# A nanobody against a DUF1697 domain

A lone arginine stands out on this surface of a DUF1697 domain-containing protein from the Terrabacteria group. It sits on a helix, the only basic residue in a site otherwise made of acidic, nonpolar and small polar ones. The binder is a 125-residue nanobody (VHH). Every structure and every effect on binding described here is a computational prediction, not a measurement.

Target sequence: MLYIAFLRGMNVPGRSVKMEYLRSVFADMGFSSVRSYIQSGNVFFESDEDDRAVLSDIISSRLRETLGYEVAVCLRTVPELEALVALDPFKGVTVTDDMRCCVVFATERIDPALELPMISPKKDMEIIRANPYEAFVVWYLINGKAPAAKGFQESVLGRDATTRYFHTVVKILDAAKKGAV

Starting binder: QVQLVESGGGSVQAGGSLRLSCAASGQTSFIYQMGWFRQAPGKEREGVAALRRRGTKTYYADSVKGRFTVSLDNAKNTVYLQMNSLKPEDTALYYCAATTMVLSLSLKAEDWQYWGQGTQVTVSA

Predicted structure:
């Protein structure tokens, strides 16, 4: 099974890691076909382990041991990302230069009782749709500044959740599938 | 570091049964797979049975399918090999093995990191 690991916090100041080294850490865990996409911590690997909690715990523990800091791990498969993209989750949103369409990958089940759409108190982000483990969020630039995931987004969707721009998720999926042949 | 100690070997007549045990100690929380290998005199070590520590996945050598059963007691960190319908060809030194690497179930010795000292099984005709 081909997995995509979304690693949280890989491009923050003081915590950079070369993608070649990151790939070697995954290979040293025994994973096969290890690849990566861009520097934001998107790692592709194959395993016949189908328990996500087992994989996430192993990966996070080994990364902590090797890198010296905690790394939250969100795992998805190619079919799961295909289904997510096929939802067309931002259909009906007229995207302007002041907007960024984001996917938030949660590590815990998102509260099914959330009333959506939900706009933040600062009106700088809006959760428009949610699955059990993904939320679709529009970020609004205020004075040219994108909002931070810390604060409102983390309070609703979890501290260990990992955000990617939707167009980046599409590119990640395409890159993963090119190696699957 | 993981230490593995086998027990339960012995002598039995063909058609008999034995149960091997292997207790794991040390950094056992990182163990991903456990299994059994055997080595007859003058032969290379060969894989017998393996299991995932979590879940139900097992793998057996064709020569032992239907006769041997591997199982795990997670509370005791102990893997077992139930050997039924034993044949003289099953005579060997039996080794417990473990790995912390996230690999496909394999009976290739190079995929395994930790090894016990072995327990002798002798099957008389």
């Amino acid at each position: 099974m081909l997995y995509i690991a979304f690693l949280r916090g890989m491009n923050v100041p003081g915590r950079s890691v070369k993608m070649e080294y990151l790939r070697s850490v995954f290979a040293d865990m025994g994973f096969s076909s290890v690849r990566s996409y861009i520097q934001s911590g998107n790692v592709f690997f194959e395993s016949d382990e189908d328990d996500r909690a087992v994989l996430s715990d192993i990966i996070s523990s080994r990364l902590r041991e090797t890198l010296g800091y905690e790394v939250a791990v969100c795992l998805r498969t190619v079919p799961e990302l295909e289904a997510l993209v096929a939802l067309d989750p931002f259909k009906g949103v007229t995207v302007t230069d002041d907007m960024r369409c984001c996917v938030v990958f949660a590590t815990e089940r998102i509260d099914p009782a959330l009333e959506l759409p939900m706009i933040s108190p600062k009106k700088d982000m809006e959760i428009i749709r949610a699955n059990p483990y993904e939320a679709f969020v529009v970020w609004y630039l205020i004075n040219g500044k994108a909002p931070a995931a810390k604060g409102f987004q983390e309070s609703v969707l979890g501290r260990d959740a990992t955000t990617r721009y939707f167009h980046t998720v599409v590119k990640i999926l395409d890159a993963a599938k090119k190696g699957a042949v | 570091q993981v230490q593995l100690v086998e027990s339960g070997g012995g002598s039995v007549q063909a058609g008999g049964s034995l149960r091997l045990s292997c207790a794991a100690s040390g950094q056992t929380s990182f163990i991903y797979q456990m299994g059994w290998f055997r080595q007859a005199p003058g032969k290379e070590r060969e894989g017998v049975a393996a299991l995932r520590r979590r879940g139900t996945k097992t793998y057996y050598a064709d020569s032992v399918k239907g006769r041997f059963t591997v199982s795990l007691d997670n509370a005791k960190n102990t893997v077992y090999l139930q050997m039924n319908s034993l044949k003289p060809e099953d005579t060997a030194l039996y080794y417990c093995a473990a790995t912390t690497m996230v690999l496909s179930l394999s009976l290739k010795a190079e995929d395994w990191q930790y090894w016990g000292q072995g327990t002798q099984v002798t099957v008389s005709a």

Positions run sequentially along each chain, without antibody numbering. Each step makes one edit to the parent sequence, meaning the best design so far, and is judged against it.

## Around the acidic loop

Step 1. Consider G to R at position 55, in CDR2, where the glycine makes no lasting contact with the target. The edit is predicted to improve binding and enters the parent sequence. The arginine forms a salt bridge with target D51 and lies against A53 and V54 on the helix. Its positive tip and long aliphatic stem seem well suited to a spot where an acid adjoins nonpolar residues.

The rest of the interface shifts too. Binder R52 gains a salt bridge to target D51, binder R54 reaches target I58, and binder F30 gains a backbone hydrogen bond to target R62. Binder Y32, M101 and L103 lose their packing against target I58, M29 and G30, respectively.

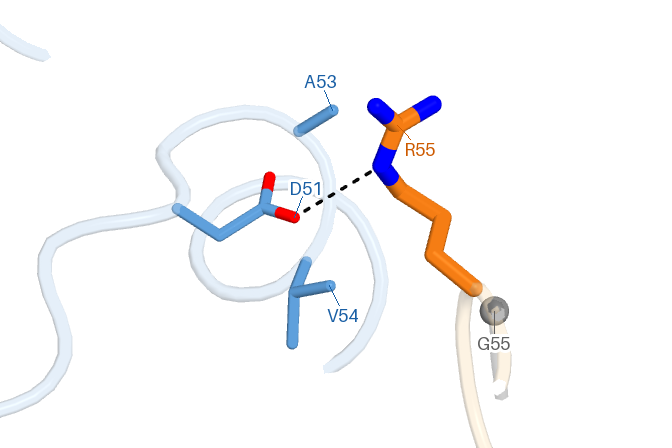
G to R at position 55 near target D51, A53 and V54, with the old binder laid onto the new pose, the old residue in gray, the new side chain in orange and target residues in blue. In every panel, a dashed line is a polar contact in that particular model; the text goes by what most predictions agree on, which may be fewer bonds.

Step 2. The edit is Y to K at position 32, in CDR1, where the tyrosine hydrogen-bonds to target E49 and rests on target V54. In this binder, the swap sharply reduces predicted binding and is dropped. The complex has no reliable modelled arrangement, so new contacts cannot be read. Lysine could in principle pair with the glutamate, but charge apparently cannot replace a rigid ring that holds a hydroxyl in place.

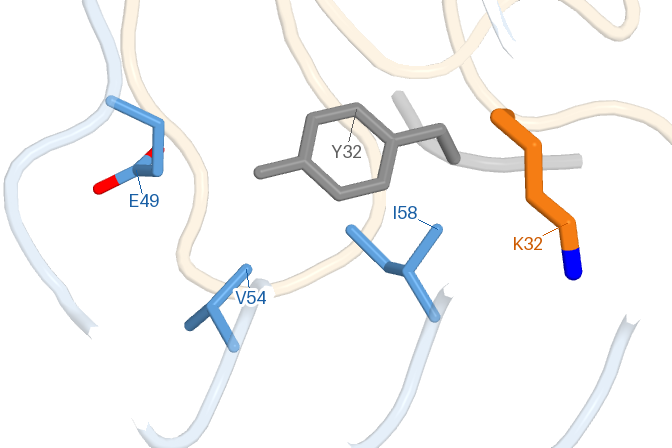
Y to K at position 32, with target E49, V54 and I58.

Step 3. Next is S to K at position 104, a CDR3 serine that only grazes target D48 and E49. The binder with this edit is a stronger predicted hit than the parent sequence and replaces it. The lysine settles against target D48. No salt bridge appears, so the likely benefit is added contact together with a general attraction to the acidic loop.

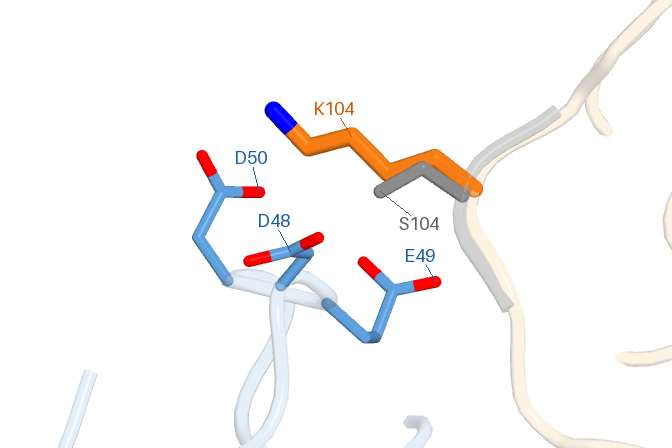
S to K at position 104, beside target D48, E49 and D50.

## Along the helix and the neighbouring turn

Step 4. Consider T to I at position 100, in CDR3, where the threonine makes a backbone hydrogen bond to target R62. The edit is expected to leave binding about where it is, and threonine stays. Isoleucine keeps the same bond. A main-chain contact is probably indifferent to which of these two branched side chains is present.

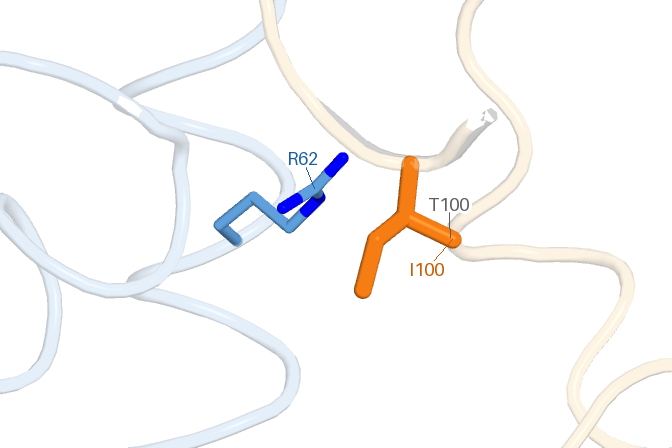
T to I at position 100, next to target R62.

Step 5. The edit S to A at position 29 removes a CDR1 hydroxyl that hydrogen-bonds to target E65. In this binder, it does not appreciably alter predicted binding, and serine is retained. Alanine has no persistent contact with the target. The lost bond seems to be worth little, perhaps because water can satisfy both partners about as well.

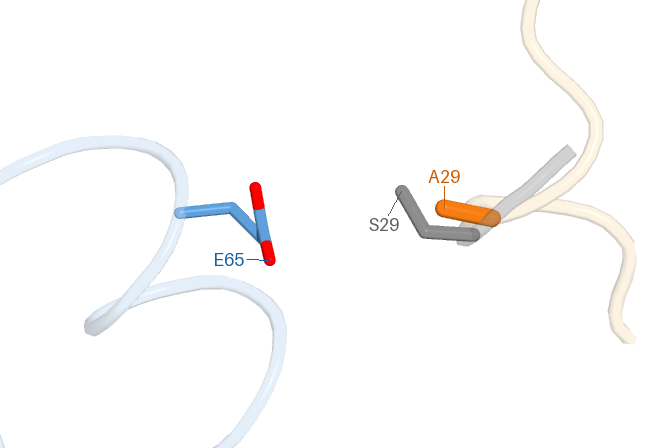
S to A at position 29, near target E65.

Step 6. Now comes V to L at position 102, in CDR3. The valine pairs backbone to backbone with target M29, and its side chain nestles against target M29, F31 and I58. The leucine binder is a far weaker predicted hit than the parent sequence and is discarded.

Leucine preserves the backbone bond and the contacts with target F31 and I58, but gives up packing against M29 and extends to E49. Binder F30 loses its backbone bond to target R62, and binder R52 loses both its salt bridge to target D51 and its contact with target V54. One extra carbon and a different branch point may be enough to push the neighbouring loops out of place.

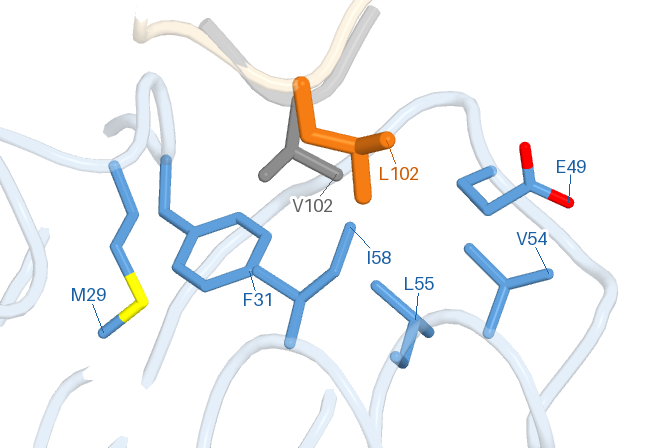
V to L at position 102, among target M29, F31, E49, V54, L55 and I58.

Step 7. Consider S to L at position 29, again replacing the serine that hydrogen-bonds to target E65. This edit is predicted to worsen binding greatly and is not kept. No trustworthy pose emerges, leaving no contacts to explain the loss. Since alanine is tolerated, the missing hydroxyl is an unlikely cause. Leucine's bulk more plausibly crowds the interface or changes the shape of CDR1.

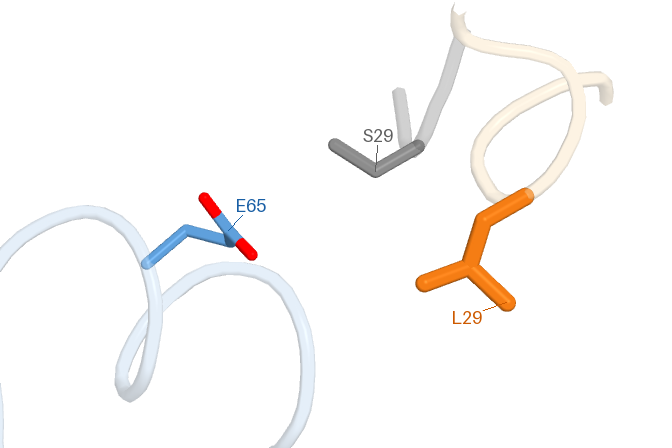
S to L at position 29, near target E65.

Step 8. The edit is M to L at position 101, where the CDR3 methionine lies over target M29 and G30. In this binder, leucine boosts predicted binding and joins the parent sequence. It touches only target G30, whose lack of a side chain leaves backbone open to a nonpolar neighbour. The contacts do not explain the gain.

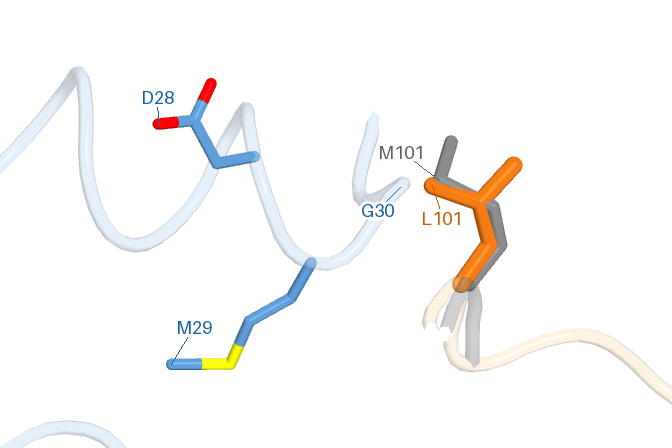
M to L at position 101, by target D28, M29 and G30.

## The charged flanks of the site

Step 9. Next is L to R at position 103, a CDR3 leucine that just brushes target E49. The arginine binder is a stronger predicted hit and becomes the parent sequence. The arginine itself only skims target D48 and E49, but the adjacent binder K104 gains a backbone hydrogen bond to D48. A positive side chain probably suits these acidic surroundings better than a nonpolar one, and may draw the loop closer.

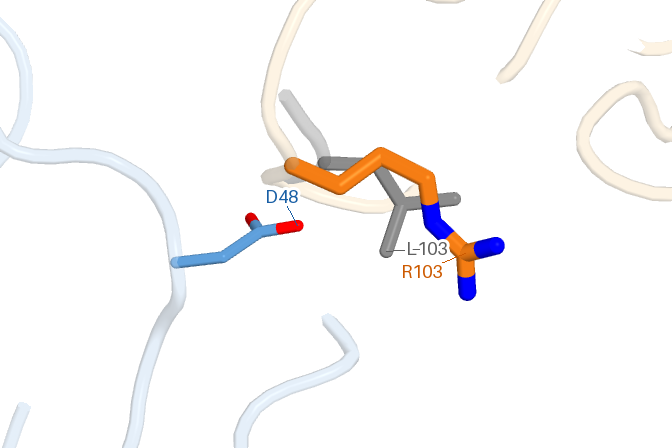
L to R at position 103, near target D48.

Step 10. Consider F to R at position 30, in CDR1. The phenylalanine makes a backbone hydrogen bond to target R62 and leans on target R62 and E65. The edit is predicted to leave binding essentially unchanged, so phenylalanine remains. Arginine keeps the bond and the packing with R62 and adds a salt bridge to E65. It also brings its positive charge close to that of R62, and the attraction and repulsion may cancel.

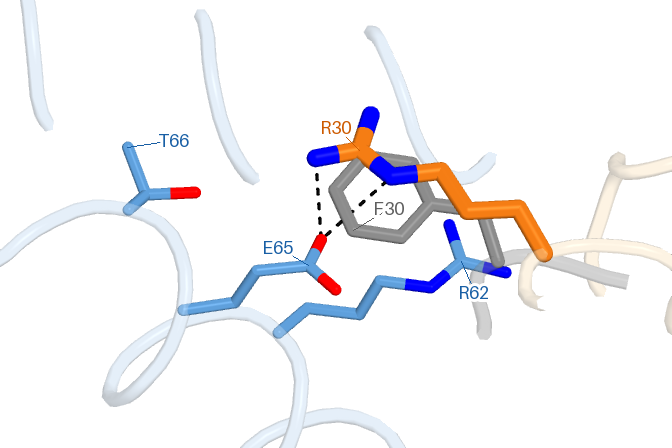
F to R at position 30, with target R62, E65 and T66.

Step 11. The edit is R to V at position 54, in CDR2. This arginine lies along target V54 and I58, forms a salt bridge with target D57 and hydrogen-bonds to target S61. In this binder, the change makes no clear difference to modelled binding and is not carried forward.

The new valine keeps both nonpolar contacts and loses the polar ones. Binder R55 picks up the salt bridge to target D57, while both it and binder R52 let go of target D51. The CDR2 arginines seem able to trade acidic partners, which, with the preserved packing, may cushion the loss.

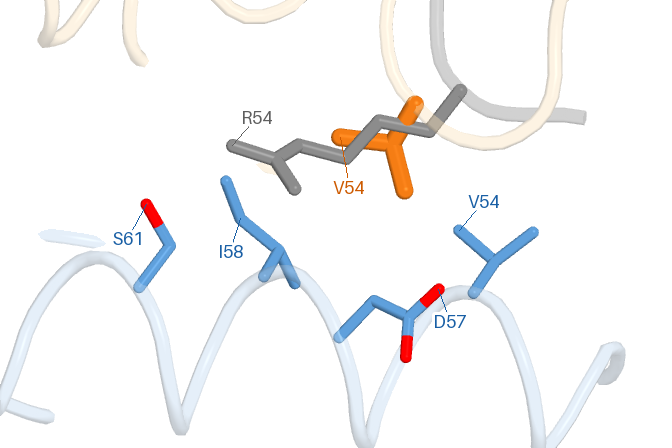
R to V at binder position 54, facing target V54, D57, I58 and S61.

Step 12. Now comes Y to L at position 32, replacing the tyrosine that bonds to target E49 and touches target V54. The leucine binder is a weaker predicted hit than the parent sequence, and tyrosine stays. Leucine contacts target I58 instead and cannot hydrogen-bond to E49. Binder R54 also loses contact with target V54, and binder K104 loses its backbone bond to target D48. Taken with the lysine result, this suggests that the position needs ring and hydroxyl together, though neither variant separates their roles.

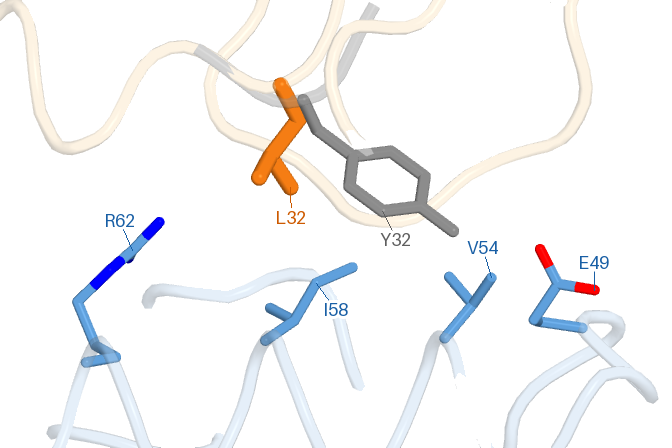
Y to L at position 32, with target E49, V54, I58 and R62.

## Along CDR3 and the end of CDR1

Step 13. Consider S to T at position 106, a CDR3 residue with no sustained target contact. The edit is expected to leave binding alone and is set aside. Threonine also stays clear of the target, so its extra methyl group presumably has nothing to engage.

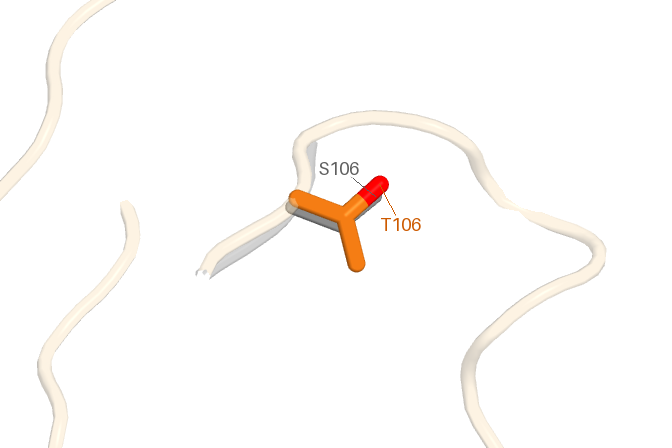
S to T at position 106, with no target residue close enough to draw.

Step 14. The edit D to T at position 111 removes a CDR3 negative charge that has no regular partner on the target. In this binder, it does not noticeably alter predicted binding, and aspartate is kept. Threonine finds no partner either. Although the site is acidic, this charge is probably too distant for its removal to matter.

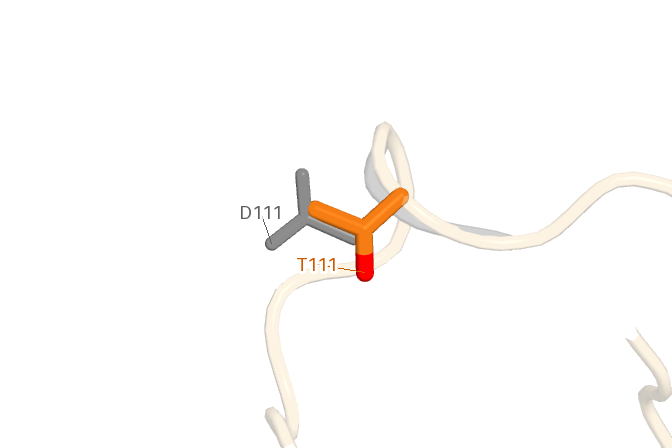
D to T at position 111, with no target residue nearby to show.

Step 15. Next is Q to A at position 33, a CDR1 glutamine without a stable contact across the interface. The alanine binder is a comparable predicted hit, and the parent sequence stands. Alanine likewise stays off the target. The glutamine side chain appears unnecessary for holding the adjacent binder Y32 in place.

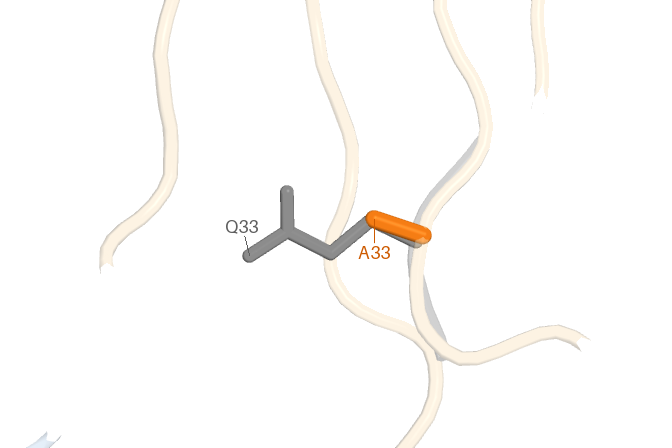
Q to A at position 33, with no target residue within drawing range.

Step 16. Consider L to M at position 101, which restores the original residue where leucine now covers target G30. The edit is predicted to leave binding much the same, and leucine is retained. Methionine covers G30 as well. This does not mirror the gain in step 8, so leucine's advantage may be modest or may depend on position 103, which has since changed.

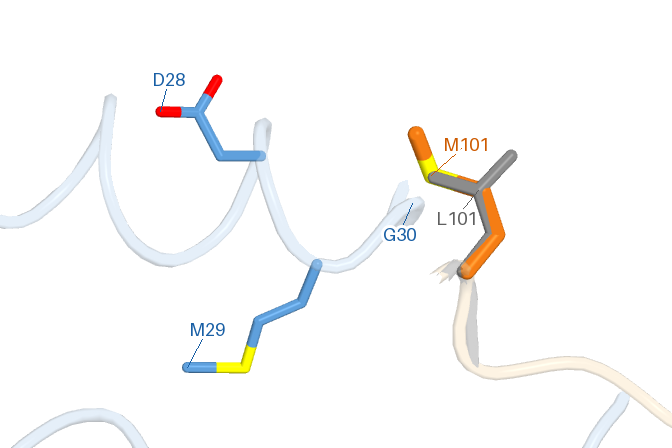
L to M at position 101, by target D28, M29 and G30.

Step 17. The edit is R to K at position 103, where the arginine lightly touches target D48 and E49. In this binder, lysine does not meaningfully change computed binding, and arginine stays. Lysine makes the same glancing contacts. The gain over leucine in step 9 therefore probably reflects positive charge or polarity more than arginine's particular shape.

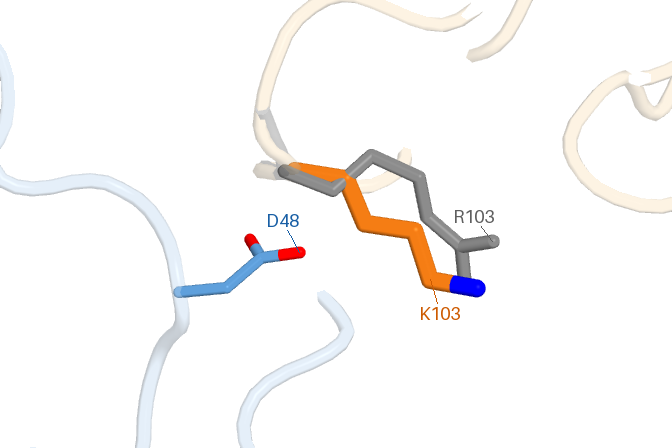
R to K at position 103, near target D48.

Step 18. Now comes V to Y at position 102, where the valine holds its backbone bond to target M29 and sits against target F31 and I58. The tyrosine binder is a far weaker predicted hit than the parent sequence and is dropped.

Tyrosine keeps those contacts, reaches target V54 and L55, and both touches and hydrogen-bonds to target E49. Binder Y32, however, loses E49 and V54 and bonds to target R62 instead. Binder F30 loses its backbone bond to R62, while binder R55 gains a salt bridge to E49. The new ring appears to displace Y32. As with leucine, a larger residue here seems to cost more among its neighbours than it earns through its own contacts.

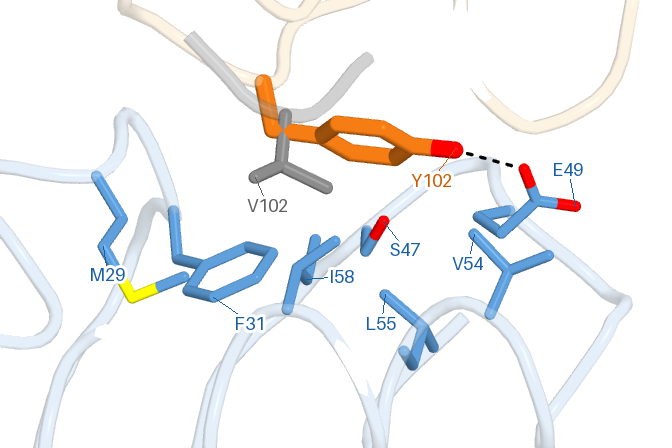
V to Y at position 102, among target M29, F31, S47, E49, V54, L55 and I58.

## The interface as a whole

The best design is the parent sequence established in step 9. It carries G to R at position 55, M to L at position 101, L to R at position 103 and S to K at position 104. It is predicted to bind far better than the starting nanobody, and its interface is modelled with confidence.

Final binder: QVQLVESGGGSVQAGGSLRLSCAASGQTSFIYQMGWFRQAPGKEREGVAALRRRRTKTYYADSVKGRFTVSLDNAKNTVYLQMNSLKPEDTALYYCAATTLVRKLSLKAEDWQYWGQGTQVTVSA

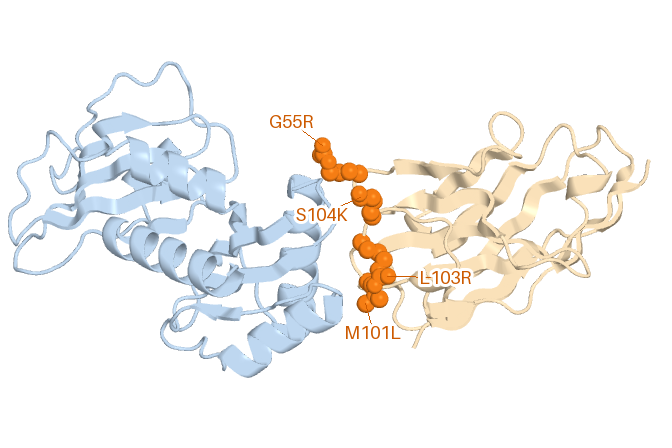
The whole final complex, with the target in pale blue, the binder in pale orange and side chains that differ from the start as orange spheres.

At the centre, the predictions favor a compact valine at binder position 102, bonded to the backbone of target M29 and fitted against target F31 and I58. They also favor tyrosine at position 32, spanning target E49 and V54. Binder positions 30 and 100 hold target R62 through backbone bonds and tolerate the side-chain swaps tried, while leucine or methionine at position 101 covers target G30.

Around that centre, they favor long, positive side chains facing the acidic loop: arginine at binder position 55 for target D51, alongside binder R52 on target E49 and D51, with arginine or lysine at 103 and lysine at 104 near target D48. Binder position 54 can cover target V54 and I58 with either arginine or valine. The edits at 33, 106 and 111 offer no predicted gain, and neither does positive charge at 30, beside target R62. The changes to avoid are enlarging binder V102, replacing Y32 with lysine or leucine, and putting a bulky residue at position 29, where serine or alanine fits.